# A nanobody against a putative SPP1-family phage head-tail adaptor

The target is a putative phage head-tail adaptor of the SPP1 family, from Rhizobiaceae.

Target sequence: MRTDTIDPGRMTARMELERPVDTPDGQGGISRAFVSAGALWTLIEPRVALITERAGEKIEHLEHDVWIRHRTDVSVGMRFRKGARLLAILSAFDPDESRRYLVCRCRETLR

Starting nanobody, numbered sequentially along the chain: QVQLVESGGGLVQAGGTLKLSCAASGSISSINYLAWYRQAPGKQRELVASIVLNVYTDYADSVKGRFTISKDNAENTLYLRMNSLKPEDTAVYYCKAVKILRRGSESYWGQGTQVTVSS

Predicted starting complex, target first:
Amino acid sequence: MRTDTIDPGRMTARMELERPVDTPDGQGGISRAFVSAGALWTLIEPRVALITERAGEKIEHLEHDVWIRHRTDVSVGMRFRKGARLLAILSAFDPDESRRYLVCRCRETLR
Amino acid sequence: QVQLVESGGGLVQAGGTLKLSCAASGSISSINYLAWYRQAPGKQRELVASIVLNVYTDYADSVKGRFTISKDNAENTLYLRMNSLKPEDTAVYYCKAVKILRRGSESYWGQGTQVTVSS
């Protein structure tokens, strides 16, 4: 039986789950900050790279499927952080409805 | 579209060992979540073991320490090694694959392989 090789595009990482906190900015808008909802192990699978242009600058976005153990406190607007790396959560679902895993579809903006 | 074919079932005495195989078709890179389920007569199908990308594994409490799930990406094959088998492990064992799509997911099931454990 062959031993599987680790795919370089699939990674495990200890990341911080963060929840947005919005406050009024005093000018009719909001100021957004993030507070920790704890650290966890993530399994990150890259899916697609997108390139957009703004004012002549190319901006690269990566979409990832991020697998974590099942939990009920994950929602759109939250993000995963590891240092400067930020993965914004766009959706989350239980892939087989077994309440063992959660797949978070995330977007990461690169320079 | 993923096709799954189980094999390796059979009759074994209590305390024995079996290794189930589930051959998958299609691209292995598009199959991220694999699981074994079982269904005993008169009972609902239950999760036995699951594996995500060879990293996250999970087991039903009743099989922890006795069963091991693994996969071979080059062969597109999922395995379940079952040690210290008990009569209560008697069931039809099913392989399940979940393919993550751009929008949502698709699940695929095999037809099952019978495991019978006699005392």

Every structure and every effect on binding described here comes from computation, not from an experiment.

## CDR1 and CDR2

The first design carries Ser29→Gln in the binder's CDR1, and computed binding is essentially unchanged. Neither side chain makes a lasting contact with the target, so the longer amide apparently finds no partner. The starting sequence remains the current lead.

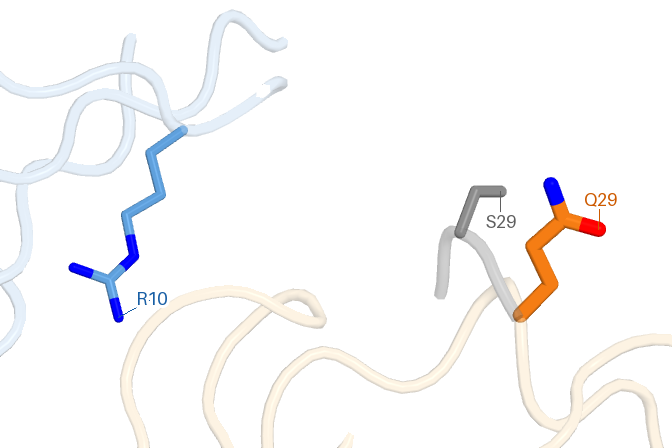
Ser29→Gln near target Arg10, with the old side chain in gray, the new one in orange and target residues in blue. In every panel, a dashed line is a polar contact in that particular model; only those that persist from model to model count as bonds in the text.

Tyr59→Leu, in CDR2, also leaves computed binding level. Tyr59 hydrogen bonds to target Arg100 through its backbone, whereas leucine only grazes that arginine. The bond seems dispensable, and the lead keeps its tyrosine.

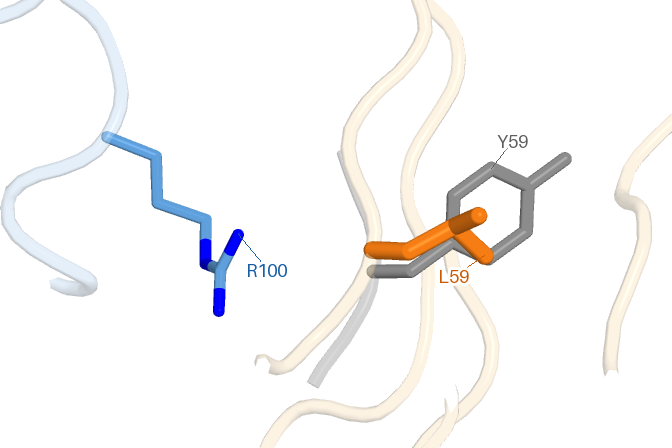
Tyr59→Leu beside target Arg100.

With Asn32→Gln in CDR1, computed binding goes up. Asparagine hydrogen bonds to target Glu45 and rests against target Trp67. Glutamine keeps both interactions and also lies against Glu45. Its extra methylene probably lets the same amide group fit more snugly on this strand surface. This design becomes the current lead.

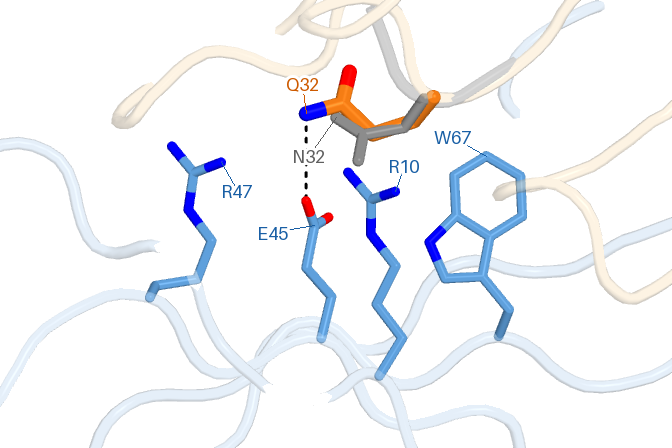
Asn32→Gln with target Arg10, Glu45, Arg47 and Trp67.

Asp58→Tyr in CDR2 sends computed binding sharply down. The aspartate forms salt bridges with target Arg69 and Arg100, and with tyrosine the binder has no reliable modelled placement. Lost charge, added bulk or both could be responsible. Asp58 stays.

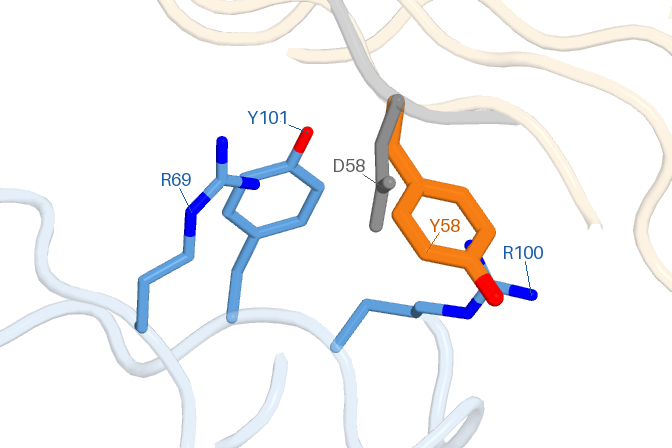
Asp58→Tyr, laid onto the earlier design's pose, with target Arg69, Arg100 and Tyr101.

## CDR3 and the central contacts

Computed binding holds steady with Val98→Thr in CDR3. Valine sits against target Pro95, while the similarly shaped but more polar threonine only brushes it. Elsewhere, binder Ser50 loses its hydrogen bond to target Tyr101, and binder Tyr56 loses contact with target Trp67. These losses appear tolerable, but the mutation offers no gain and is not kept.

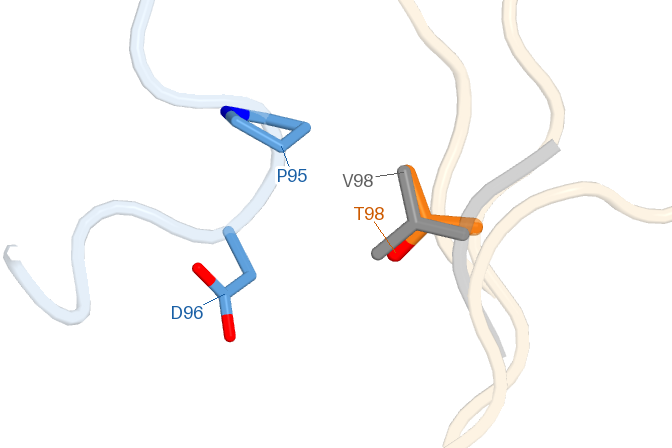
Val98→Thr beside target Pro95 and Asp96.

Arg102→Gln, further along CDR3, makes no appreciable difference to computed binding. Both residues hydrogen bond to target Arg105 through the main chain, so the interaction does not need the binder's positive charge.

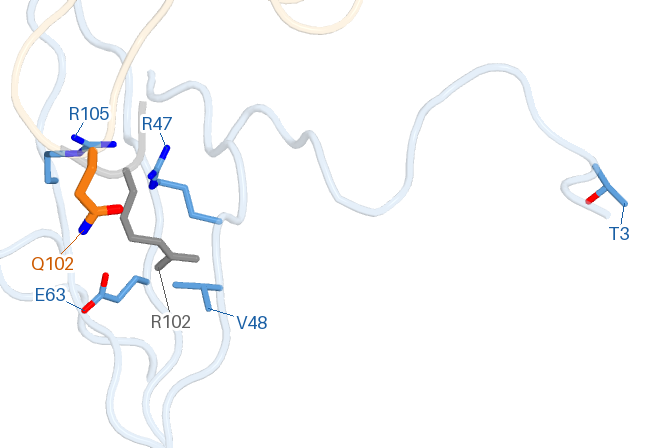
Arg102→Gln with target Thr3, Arg47, Val48, Glu63 and Arg105.

Arg102→Pro likewise leaves computed binding where it was. The backbone bond to target Arg105 survives. Proline has no amide hydrogen to donate, which suggests that the binder contributes its carbonyl oxygen here. Neither replacement enters the lead.

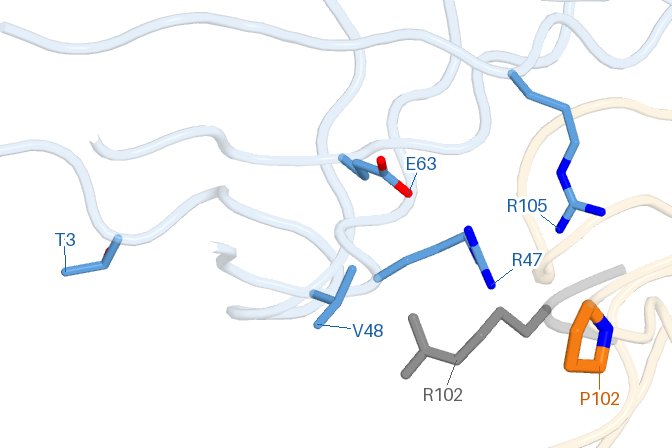
Arg102→Pro with target Thr3, Arg47, Val48, Glu63 and Arg105.

When CDR2 takes Ser50→Arg, computed binding goes down steeply. The small serine hydrogen bonds to target Tyr101, and the arginine variant cannot be placed on the target with any certainty. Since that bond disappeared harmlessly in the Val98→Thr design, the likelier problem is crowding, or a positive charge brought near target Arg69 and Arg100. The lead retains serine.

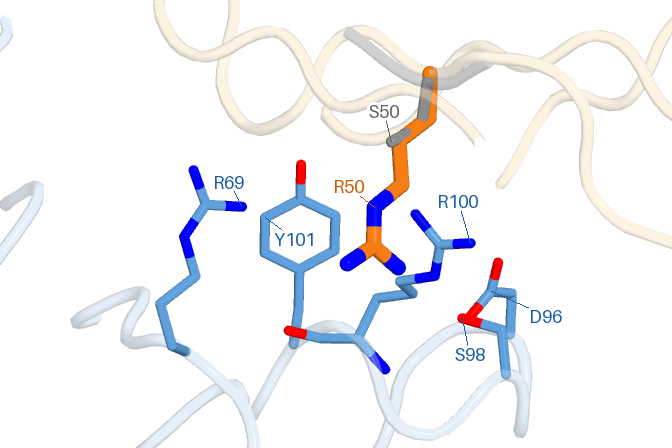
Ser50→Arg, laid onto the earlier design's pose, with target Arg69, Asp96, Ser98, Arg100 and Tyr101.

Ser107→Pro in CDR3 has no clear effect on computed binding. Serine only skims target Pro95, and proline makes no persistent contact. The position appears peripheral, and the mutation is set aside.

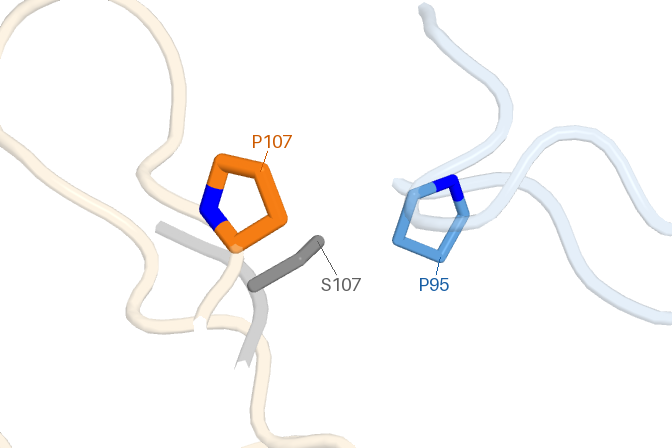
Ser107→Pro near target Pro95.

## Around target Arg100 and Tyr101

For Asp58→Asn, computed binding goes down by a wide margin. Asparagine is nearly the size of aspartate but cannot form its salt bridges to target Arg69 and Arg100, and no dependable complex emerges. Bulk can hardly explain this result, so the negative charge is probably what both this design and the tyrosine variant lack. The lead is unchanged.

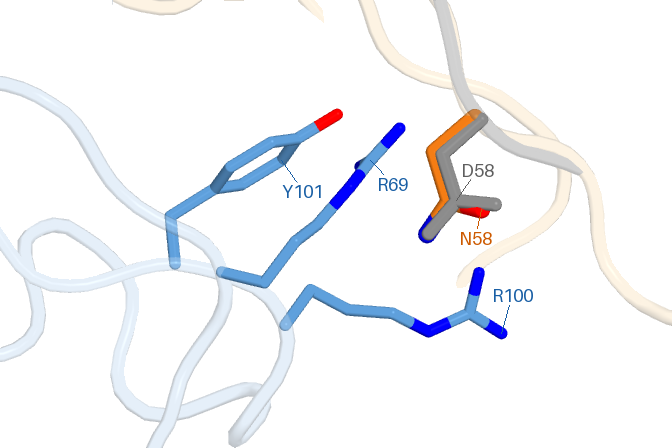
Asp58→Asn, laid onto the earlier design's pose, with target Arg69, Arg100 and Tyr101.

Tyr33→Phe in CDR1 leaves computed binding about the same. The ring still meets target Trp67, Asp96 and Tyr101, but without the hydroxyl the hydrogen bond to Asp96 is gone. Binder Asp58 gains a hydrogen bond to target Tyr101, while binder Val55 and Tyr56 lose contact with target Leu43 and Trp67, respectively. The hydroxyl seems optional, though the lead keeps it.

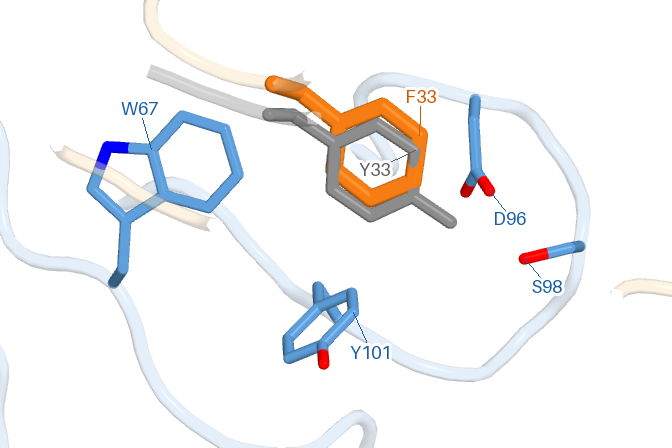
Tyr33→Phe with target Trp67, Asp96, Ser98 and Tyr101.

Computed binding is similarly unmoved by Tyr59→Phe. The backbone hydrogen bond to target Arg100 persists, as expected for an interaction that does not use the hydroxyl. This mutation is also left behind.

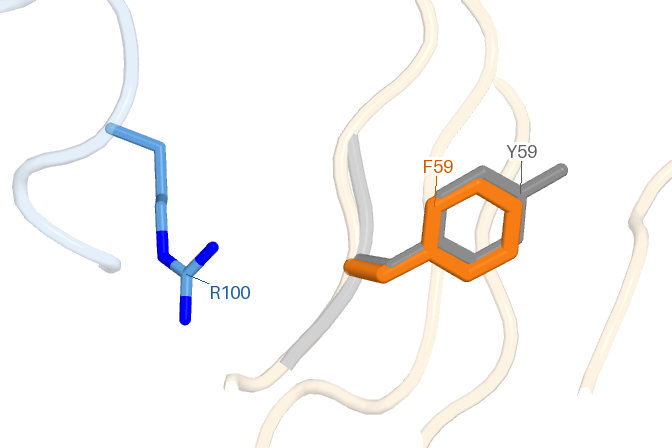
Tyr59→Phe beside target Arg100.

Tyr56→Leu in CDR2 makes computed binding go up. Tyrosine hydrogen bonds to the backbone of target Leu43 and lies against Leu43, Trp67 and Tyr101. Leucine retains only the contact with Tyr101, so the contacts do not explain the gain. A smaller hydrophobic side chain may let the surrounding loop settle more comfortably. The design, carrying Gln32 and Leu56, becomes the current lead.

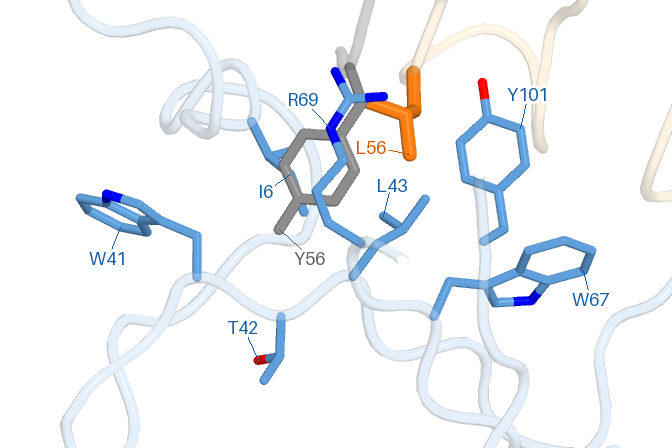
Tyr56→Leu with target Ile6, Trp41, Thr42, Leu43, Trp67, Arg69 and Tyr101.

Next door, Thr57→Ile produces no real change in computed binding. Threonine has only a glancing contact with target Tyr101, and isoleucine has no stable one, so its added hydrophobic surface apparently goes unused. Binder Asp58 picks up a hydrogen bond to that tyrosine without evident benefit. Thr57 stays.

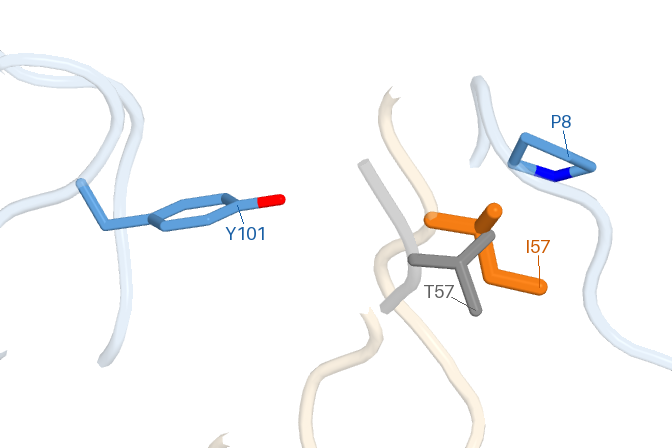
Thr57→Ile near target Pro8 and Tyr101.

## The target's charged side chains

With Gln32→Glu, computed binding goes down. Glutamate still touches target Trp67 and gains a salt bridge to target Arg47, while binder Leu56 newly contacts target Met11. However, the hydrogen bond to target Glu45 gives way to a close approach of negative charges. Repulsion and the lost bond probably outweigh the new salt bridge, and the lead keeps glutamine.

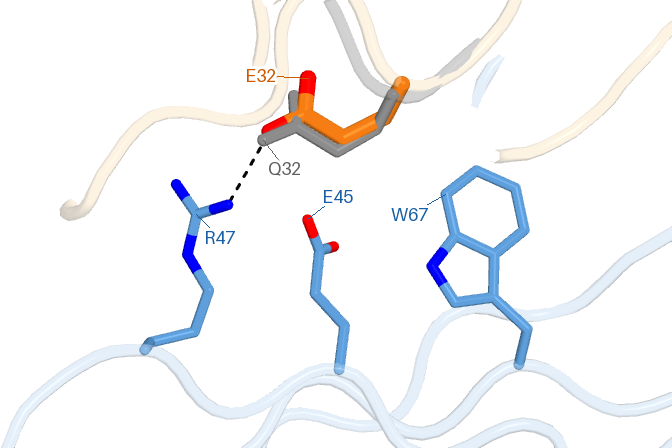
Gln32→Glu with target Glu45, Arg47 and Trp67.

Leu101→Val in CDR3 is neutral for computed binding. The backbone bond to target Arg105 remains, and binder Ser105 gains a hydrogen bond to the backbone of target Pro95. A shorter branched side chain seems adequate but is not adopted.

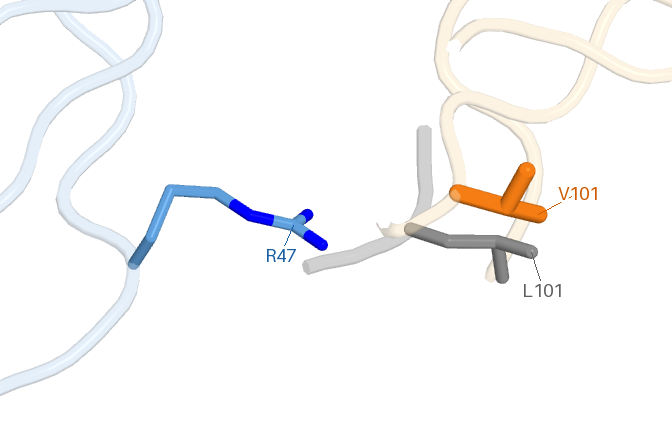
Leu101→Val near target Arg47.

Tyr59→Leu, now made in the lead carrying Gln32 and Leu56, again leaves computed binding flat. This time tyrosine merely brushes target Arg100 and leucine makes the backbone hydrogen bond, while binder Arg102 gains contact with target Val48. A bond that comes and goes without consequence is unlikely to anchor the complex. Tyr59 remains.

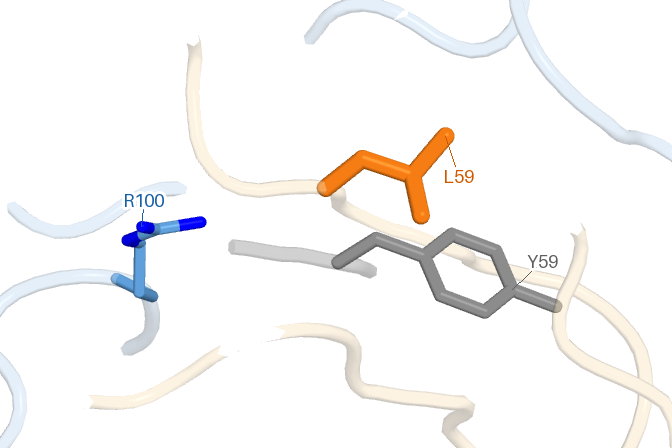
Tyr59→Leu in the Leu56 background, beside target Arg100.

On making Asp58→Glu, computed binding goes up substantially. Aspartate bridges target Arg69 and Arg100, whereas the longer glutamate pairs only with Arg69, and the binder shifts on the target. Binder Tyr33 and Tyr37 lose their hydrogen bonds to target Asp96, and the Tyr33 ring leaves that residue too. In exchange, binder Lys96 forms a salt bridge with target Asp96, and binder Ser105 settles against target Pro95 and hydrogen bonds to its backbone.

Glutamate preserves the charge that tyrosine and asparagine removed, and its longer reach plausibly permits a better overall seating. This design becomes the current lead.

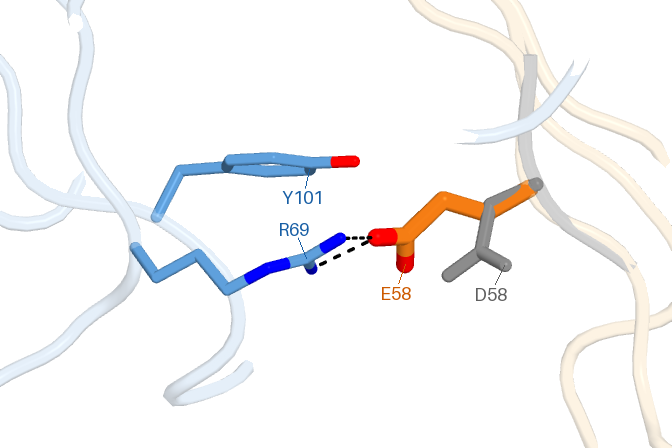
Asp58→Glu, with the old binder laid onto the new pose, beside target Arg69 and Tyr101.

Leu101→Gly makes computed binding go down. The backbone bond to target Arg105 is intact, so the contacts offer no direct explanation. Because valine was tolerated in an earlier lead, one possibility is that glycine leaves CDR3 too flexible. Leu101 is retained.

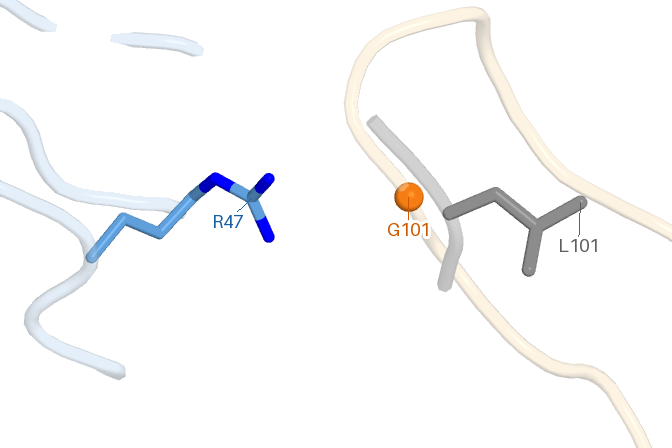
Leu101→Gly near target Arg47.

## The complex as a whole

The best design is Asn32→Gln + Tyr56→Leu + Asp58→Glu. Its computed binding is far above that of the starting nanobody, although confidence in the modelled interface is only moderate.

Final sequence: QVQLVESGGGLVQAGGTLKLSCAASGSISSIQYLAWYRQAPGKQRELVASIVLNVLTEYADSVKGRFTISKDNAENTLYLRMNSLKPEDTAVYYCKAVKILRRGSESYWGQGTQVTVSS

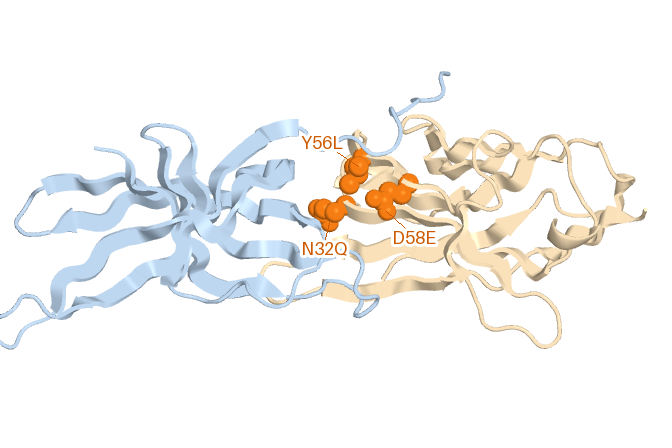
The whole final complex, with the target in pale blue, the binder in pale orange and the side chains that differ from the start as orange spheres.

## What the target wants from a binder

The predictions favor an acidic side chain at binder position 58, facing target Arg69, with glutamate well ahead of aspartate. At position 32 they favor a neutral amide, preferably glutamine, that can hydrogen bond to target Glu45 while lying against Trp67. At position 56, leucine against target Tyr101 is preferred to tyrosine.

Binder Tyr33, Val52, Leu53 and Ile100 cover the hydrophobic patch formed by target Leu43, Trp67, Phe93 and Tyr101. Of these binder positions only 33 was varied, and phenylalanine serves there about as well. In the final model, binder Lys96, Val98 and Ser105 engage the target's Pro95–Asp96 loop, and the backbone of binder residues 101 and 102 holds target Arg105. Binder positions 29, 57, 59, 98, 102 and 107 tolerate the substitutions tried without predicted benefit.

The predictions argue against removing the charge at binder position 58, placing arginine at 50, setting an acid at 32 beside target Glu45, or reducing 101 to glycine. They also give no reason to chase contacts for their own sake, since Leu56 and Glu58 each improve computed binding while making fewer direct contacts than the residues they replace.